User: My target is a WbqC-like protein from the Bacteroidota/Chlorobiota group: MKIVVESQYFPPLAYFCLFLSSENLTIDIFEYYQKQSYRNRFQIVTSQGTQSFSVPVVKGNQKKALKEIKIDYHESWVNVHWRSIFSAYGKSPFFEYYANFFEKILYKKPIFLVDLNMEILTTCLKLIGIKKNFEITEKYLNLEKNSEYTDFRSAIHPKNKSQIDSIYKPMAYQQVFGSKFEDNMSIIDLLFCEGNNAYNILKASIPNKLSHEIVT

My starting design is a 69-residue minibinder: DAIEYLARHPEIYEKLVEKLGENYIQNVINFVREHADKFSKKAVARTFKELMKRAGASEEEIREFVKNQ

Computed backbone of the complex, before any changes:
Amino acid sequence: MKIVVESQYFPPLAYFCLFLSSENLTIDIFEYYQKQSYRNRFQIVTSQGTQSFSVPVVKGNQKKALKEIKIDYHESWVNVHWRSIFSAYGKSPFFEYYANFFEKILYKKPIFLVDLNMEILTTCLKLIGIKKNFEITEKYLNLEKNSEYTDFRSAIHPKNKSQIDSIYKPMAYQQVFGSKFEDNMSIIDLLFCEGNNAYNILKASIPNKLSHEIVT
Amino acid sequence: DAIEYLARHPEIYEKLVEKLGENYIQNVINFVREHADKFSKKAVARTFKELMKRAGASEEEIREFVKNQ
């Protein structure tokens, strides 16, 4: 199955389950940017419950391709995001193994949102040990003329949890805070809490219909 | 080092396994061994210190572990 998705910021577990379960995945950087989505937002479990953090973007209300979206550095959001990650996961068992990778990426202060998202994604894929390749669109993707794609753009979204049941079946793991498991948090929740077991948790989180291609 | 400490203190290792699962603890040990040249002894000690806390190790057991790192 060929699938197309958008670029996401510190994507949730369901996004990586989609990576594992797909034969061919394409990231569409020519799609129009949408606010209030995982394109610029991630969620983590803190001592105060789940919290979301968003990357501010320049002129985000204008109709622009994702590849054209510039990050707004007027506010000190990098410090806010990093301090929040440190506060949430500083006591996790694998924090010191992974933390510097993400700190370094954030403080590079890349100009384009897509460059931030892609560096985080490729770093996460390497750290988890996901060896699948993916493609990136080189022009606007007309799905009416490219019917071989199944469109998963905006399927993994903070405001619509009903569409991910075909992609993601939660497998609980121990989180730093809380008495109840909070599912589908950012992938860094899994990495910091489970380390090299992250791959096994993701594989167990794929619904049975999709998991046959990656089992063994 | 932290892995040698666990070998010398099977009561701690058994506590980790009982509370957190043997497969999980072995995966952590294998990860540390595979990356032994990339991470400090302090980072490894912190990992097992936090695992001991999650497994319900006493404050004394944790202090002794830390002291021997």
């Amino acid at each position: 199955m060929k699938i197309v998705v958008e670029s996401q910021y510190f994507p949730p577990l369901a996004y990586f389950c989609l990576f594992l379960s797909s034969e061919n995945l394409t990231i569409d950087i020519f799609e129009y940017y949408q606010k209030q989505s995982y394109r610029n937002r991630f969620q983590i479990v803190t001592s105060q419950g789940t919290q979301s953090f968003s990357v501010p973007v320049v002129k985000g209300n204008q109709k622009k391709a994702l590849k054209e979206i510039k990050i707004d550095y007027h506010e000190s959001w990098v410090n806010v995001h990093w301090r929040s990650i440190f506060s949430a996961y500083g006591k996790s068992p694998f924090f010191e193994y992974y933390a510097n990778f993400f700190e370094k990426i954030l403080y590079k202060k890349p100009i384009f949102l897509v460059d931030l998202n892609m560096e985080i994604l490729t770093t996460c894929l390497k750290l988890i040990g996901i060896k699948k390749n993916f493609e990136i669109t080189e022009k606007y993707l007309n799905l009416e003329k490219n019917s071989e794609y199944t469109d998963f753009r905006s399927a993994i979204h903070p405001k619509n949890k009903s569409q991910i049941d075909s992609i993601y079946k939660p497998m609980a793991y121990q989180q730093v805070f809380g008495s109840k498991f909070e599912d589908n948090m950012s992938i860094i929740d899994l990495l910091f809490c489970e380390g090299n077991n992250a791959y096994n948790i993701l594989k167990a989180s794929i619904p049975n219909k999709l998991s046959h291609e990656i089992v063994t | 080092d932290a892995i040698e400490y666990l070998a010398r203190h099977p009561e701690i290792y058994e506590k980790l396994v009982e509370k957190l699962g043997e497969n999980y603890i072995q995966n952590v040990i294998n990860f540390v061994r595979e990356h032994a040249d990339k991470f400090s002894k302090k980072a490894v000690a912190r990992t097992f210190k936090e695992l001991m806390k999650r497994a319900g190790a006493s404050e004394e057991e944790i202090r002794e572990f830390v002291k021997n790192q």

How does it sit?

Model: All structures and binding outcomes here are computed, not measured. The binder's third and fourth helices and their connecting loop lie against two target stretches, Gly90 to Tyr97 and the region around Asn196. Binder Val28 and Phe31 meet the target's Phe94 and Tyr97 rings, while binder Arg46 forms a salt bridge with target Glu96.

User: Binder Asn27 makes a backbone hydrogen bond with target Asn196. Would tyrosine in place of Asn27 give me a better binder?

Model: No, a worse one is predicted, so the start remains the working design. No reliable pose emerges, leaving the cause unclear.

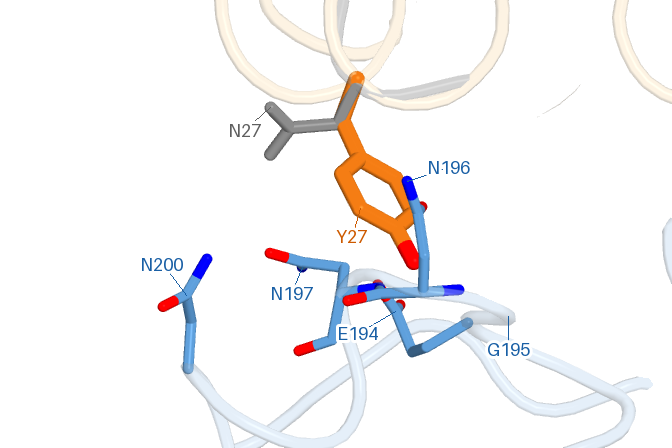
Tyrosine (orange) in place of Asn27 (gray), overlaid on the earlier pose near target Asn196 and Asn197 (blue). Throughout, dashed lines are the polar contacts of just the one model drawn; the discussion ignores those that don't recur across predictions.

User: Thr47 hydrogen-bonds to the target's Pro93 backbone and Tyr97. With alanine in place of Thr47, does binding go down?

Model: Yes, predicted binding drops, with no dependable placement. Losing the hydroxyl probably costs hydrogen bonding.

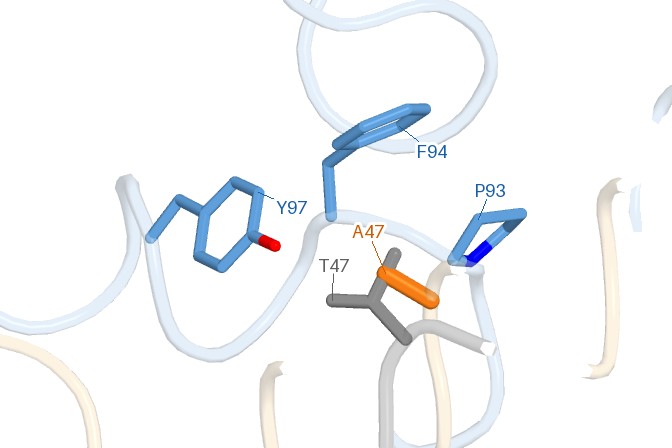
Alanine in place of Thr47, beside target Pro93, Phe94 and Tyr97.

User: Val28 rests against target Phe94. Is threonine in place of Val28 beneficial?

Model: No, it is predicted to be inconsequential, so valine stays. Threonine keeps that contact, plausibly because its branched shape is similar.

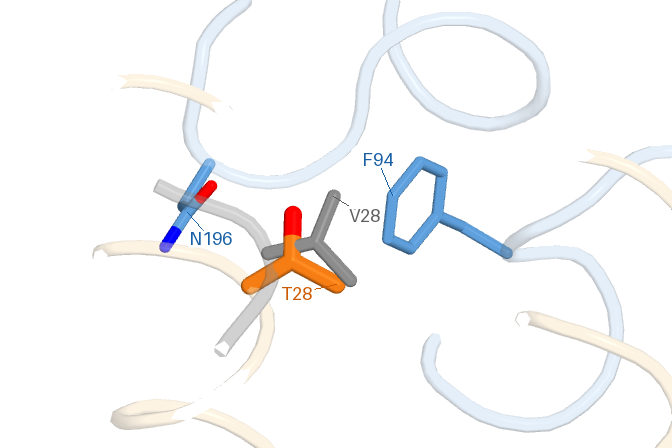
Threonine in place of Val28, near target Phe94 and Asn196.

User: Val44, in the fourth helix, only grazes target Tyr97. Would ordering proline in place of Val44 get me a better binder?

Model: Yes, a far better one is predicted, and it becomes the working design. Proline also just brushes Tyr97, but binder His35 and Ala43 now meet that ring as Thr47 leaves it. Proline's constrained backbone may reseat the helix.

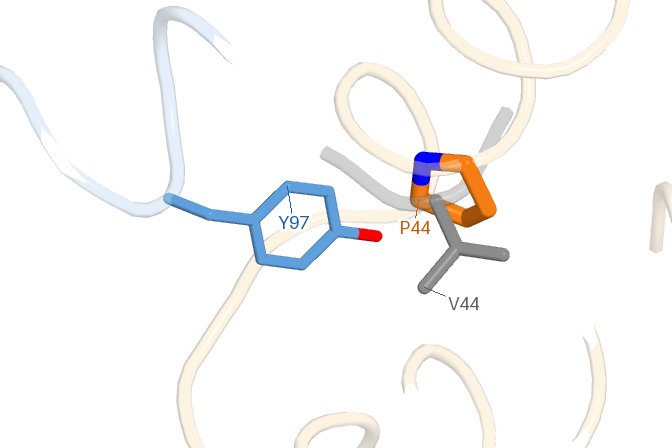
Proline in place of Val44, near target Tyr97.

User: Tyr24 lies against target Asn197. Does binding fall with arginine in place of Tyr24?

Model: Yes, computed binding falls steeply, so tyrosine stays for this round. There is no trustworthy pose to explain why.

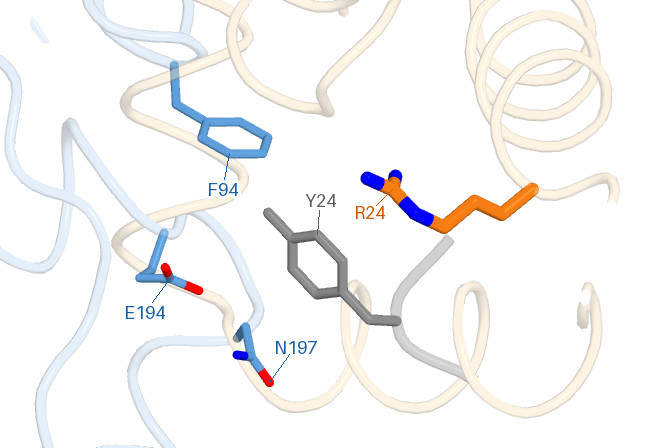
Arginine in place of Tyr24, overlaid on the earlier pose near target Phe94, Glu194 and Asn197.

User: Val28 touches target Phe94, while Phe39 and, faintly, Pro44 touch target Tyr97. Is it beneficial to combine lysine in place of Val28, tyrosine in place of Phe39 and isoleucine in place of Pro44?

Model: No, it is predicted to be highly detrimental, with no settled pose. Burying a charge or losing proline could be responsible, but this round cannot separate the mutations.

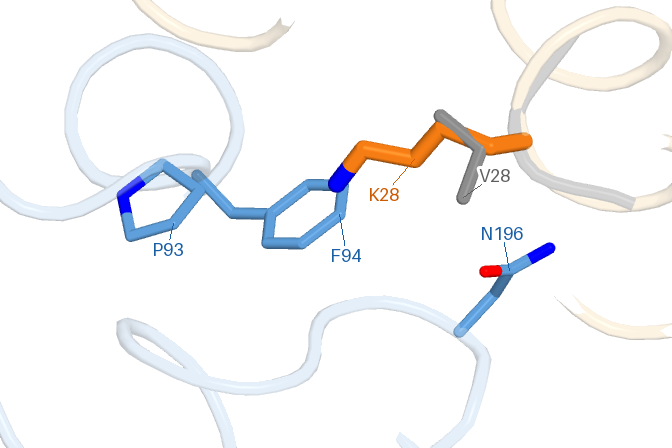
Lysine in place of Val28, overlaid on the earlier pose near target Pro93, Phe94 and Asn196.

User: Phe31 nestles among target Phe94, Tyr97, Tyr98 and Asn196; Arg46 bonds to the target's Gly90 backbone; Glu50 touches target Pro93. Would tryptophan in place of Phe31, leucine in place of Arg46 and tyrosine in place of Glu50 make a better binder?

Model: No, a far worse one is expected, and its placement is uncertain. Tryptophan may crowd its site, and leucine's side chain cannot hydrogen-bond, though neither is tested alone.

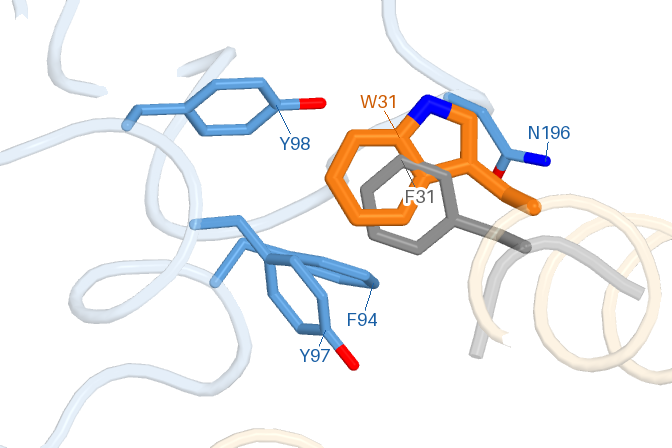
Tryptophan in place of Phe31, among target Phe94, Tyr97, Tyr98 and Asn196.

User: With isoleucine in place of Val28, which contacts target Phe94, does binding decline?

Model: Yes, modelled binding declines. Isoleucine still meets Phe94 and binder Arg46 reaches target Glu96, but binder His35 loses target Tyr97. The extra bulk may nudge the third helix.

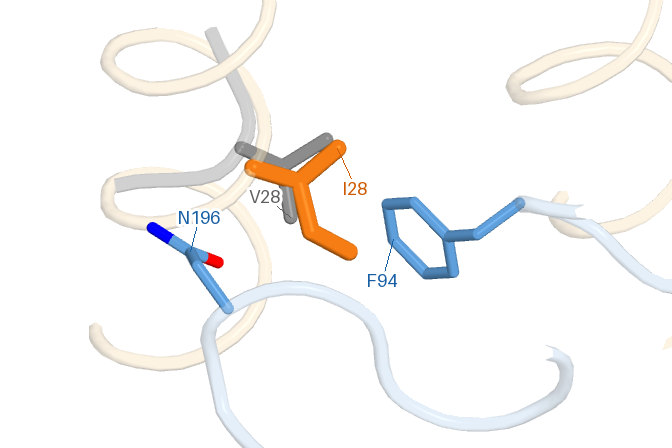
Isoleucine in place of Val28, near target Phe94 and Asn196.

User: Thr47 now sits against target Pro93 and Phe94, bonding to the Pro93 backbone. Can isoleucine in place of Thr47 be considered beneficial?

Model: No, it is strongly detrimental in the prediction. Isoleucine touches target Pro93, Phe94 and Tyr97, and binder Phe39 and Ser40 reach target Glu96, but the Pro93 bond and Val28's Phe94 contact vanish. Added nonpolar surface apparently cannot replace the hydroxyl.

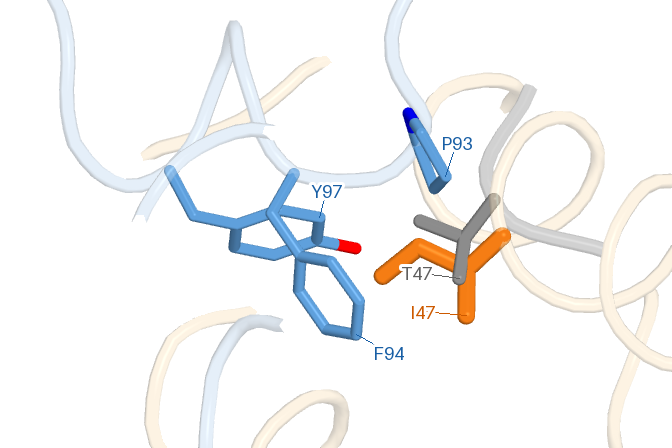
Isoleucine in place of Thr47, beside target Pro93, Phe94 and Tyr97.

User: Phe31 sits in the target's aromatic cluster, whose Tyr97 also meets Phe39 and, marginally, Pro44. Would tryptophan in place of Phe31, serine in place of Phe39 and threonine in place of Pro44 give a better binder?

Model: No, a much worse one is predicted, without a credible pose. Disturbed aromatic packing or the missing proline might each contribute.

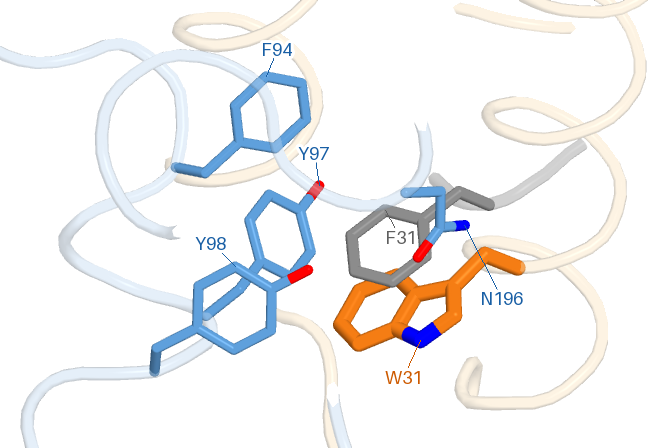
Tryptophan in place of Phe31, with target Phe94, Tyr97 and Tyr98.

User: Val28 meets target Phe94, His35 meets target Tyr97, and Asn30 has no consistent partner. Does binding go down with threonine in place of Val28, aspartate in place of Asn30 and arginine in place of His35?

Model: No, predicted binding rises sharply instead, and all three join the working design. Thr28 and Arg35 keep the same partners and Asp30 still has none, so contacts don't explain the gain. Threonine alone was neutral earlier, which hints at the other mutations or the combination.

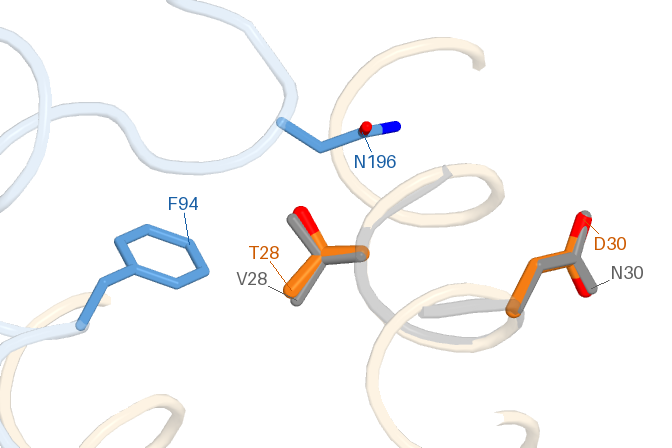
Threonine in place of Val28 and aspartate in place of Asn30, with target Phe94 and Asn196.

User: Arg46 bonds to the target's Gly90 backbone and leans on its Lys91. Does tyrosine in place of Arg46 benefit engagement?

Model: No, it is computed to be very detrimental. Tyrosine bonds to both residues' backbones and touches target Glu96, and binder Leu51 and Arg54 meet target Pro93. However, Ala43 loses its backbone bond to Glu96, and Arg54 its salt bridge with target Glu194. Those losses, and removing positive charge near Glu96, probably outweigh the gains.

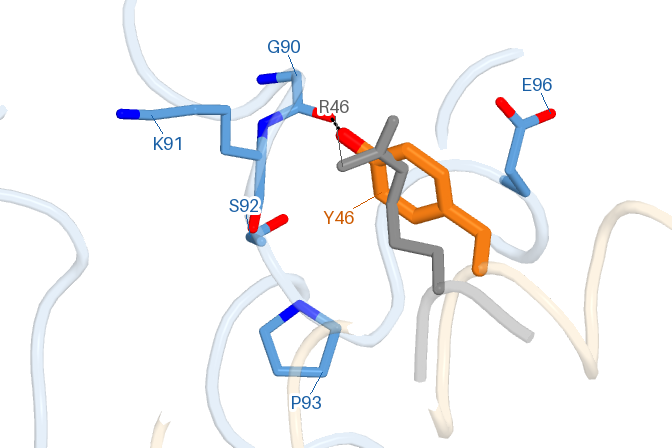
Tyrosine in place of Arg46, near target Gly90, Lys91 and Glu96.

User: Tyr24 still rests on target Asn197. Would arginine in place of Tyr24 give a better binder than I have now?

Model: Yes, a better one is predicted, and it becomes the working design. Arginine keeps Asn197 and adds a salt bridge to target Glu194 and a hydrogen bond to its backbone. At target Glu96, Arg46 gains contact while Ala43 loses its bond. This mutation hurt badly before, so its value seems to depend on the intervening third-helix changes.

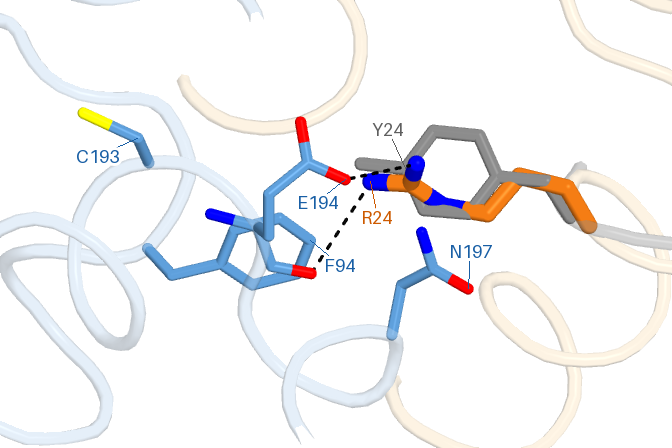
Arginine in place of Tyr24, near target Cys193, Glu194 and Asn197.

User: Thr28 and Thr47 touch target Phe94, Thr47 bonds to target Pro93, and Phe39 covers target Glu96 and Tyr97. Does binding drop with leucine in place of Thr28, methionine in place of Phe39 and leucine in place of Thr47?

Model: Yes, predicted binding drops greatly, and no clear pose remains. That fits the earlier trouble with larger residues at 28 and 47, without singling out either.

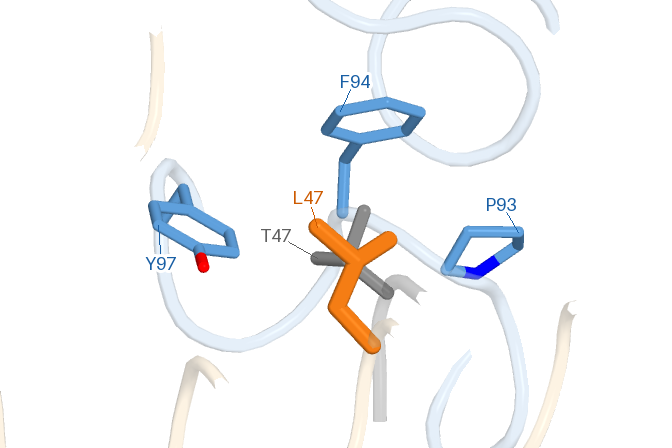
Leucine in place of Thr47, beside target Pro93, Phe94 and Tyr97.

User: At that same contact with target Pro93 and Phe94, is arginine in place of Thr47 beneficial?

Model: No, it is expected to be severely detrimental. The binder finds no convincing position, perhaps because a long, charged side chain cannot fit there.

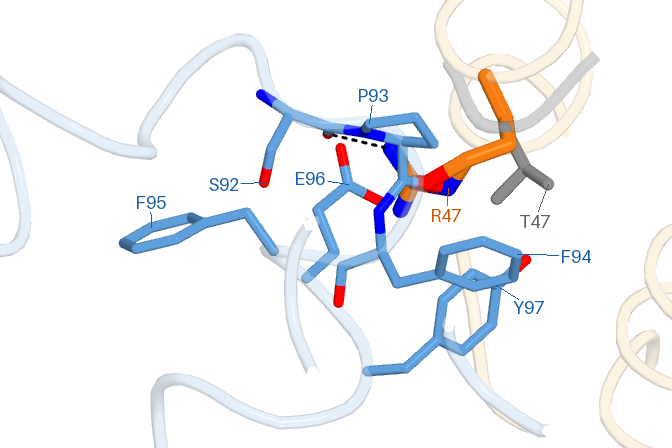
Arginine in place of Thr47, along target Ser92 to Tyr97.

User: Glu50 lies on target Pro93. Would ordering lysine in place of Glu50 get me a better binder?

Model: No, a far worse one is predicted. Lysine contacts target Lys91 through Pro93 and bonds to the Ser92 backbone. Binder Thr47 and Leu51 gain contacts, but Arg24 loses its bond to the target's Glu194 backbone and Arg46 its packing against target Glu96. Repulsion from Lys91 is a plausible cause.

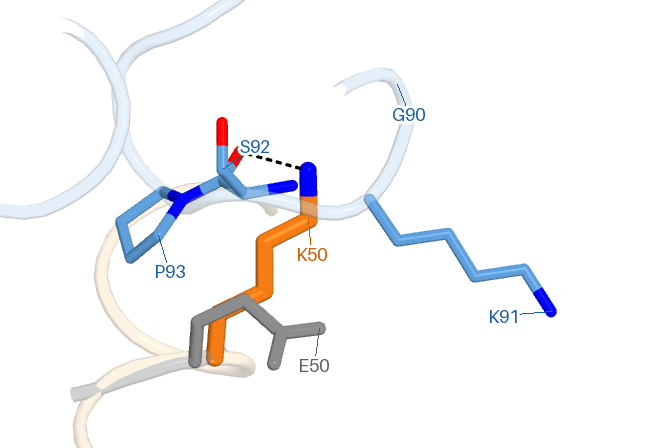
Lysine in place of Glu50, near target Lys91, Ser92 and Pro93.

User: Arg54 bonds to the backbones of target Gln174 and Cys193 and pairs with target Glu194. With methionine in place of Arg54, does binding go down?

Model: Yes, modelled binding goes far down. Methionine touches target Pro93 and Gln174, but the hydrogen bonds and salt bridge disappear. New contacts from binder Arg24, Val32 and Thr47 apparently cannot compensate.

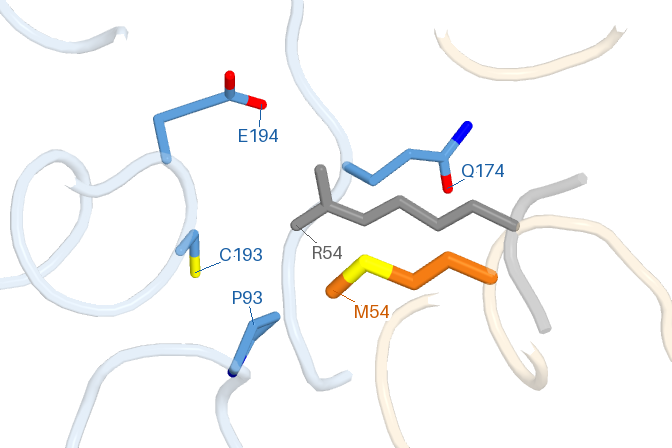
Methionine in place of Arg54, near target Gln174, Cys193 and Glu194.

User: Which design is best overall, and what does this target want?

Model: The best carries Arg24, Thr28, Asp30, Arg35 and Pro44, and is predicted to bind far better than the start, with a confidently modelled interface: DAIEYLARHPEIYEKLVEKLGENRIQNTIDFVRERADKFSKKAPARTFKELMKRAGASEEEIREFVKNQ

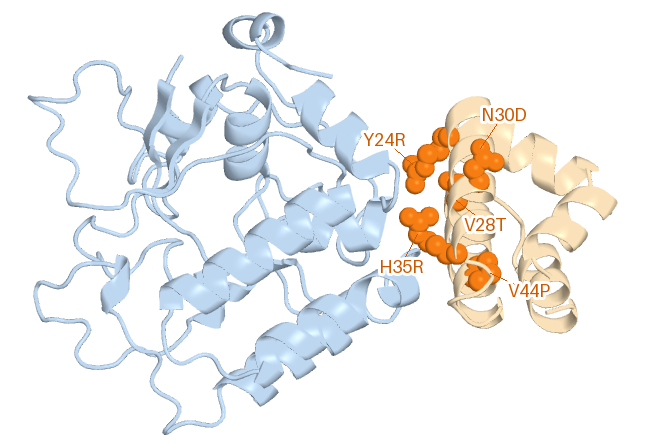
The final complex, with the target pale blue, the binder pale orange and side chains changed from the start as orange spheres.

The predictions favor an aromatic centre, with binder Phe31 against target Phe94, Tyr97 and Tyr98, and binder Phe39 beside Tyr97, though neither phenylalanine is mutated alone. They favor small side chains next to target Phe94: valine or threonine at 28, and threonine at 47, bonding to the target's Pro93 backbone.

Around that centre they favor arginines: at 46 for target Glu96, and at 54 and 24 for target Glu194, with Arg24 helping only once Thr28, Asp30 and Arg35 are present. Proline is preferred at 44 despite scant contact.

They argue against added bulk at 28 or 47, losing the hydroxyl at 47, lysine at 50 near target Lys91, and trading Arg46 or Arg54 for uncharged residues, even when new contacts appear.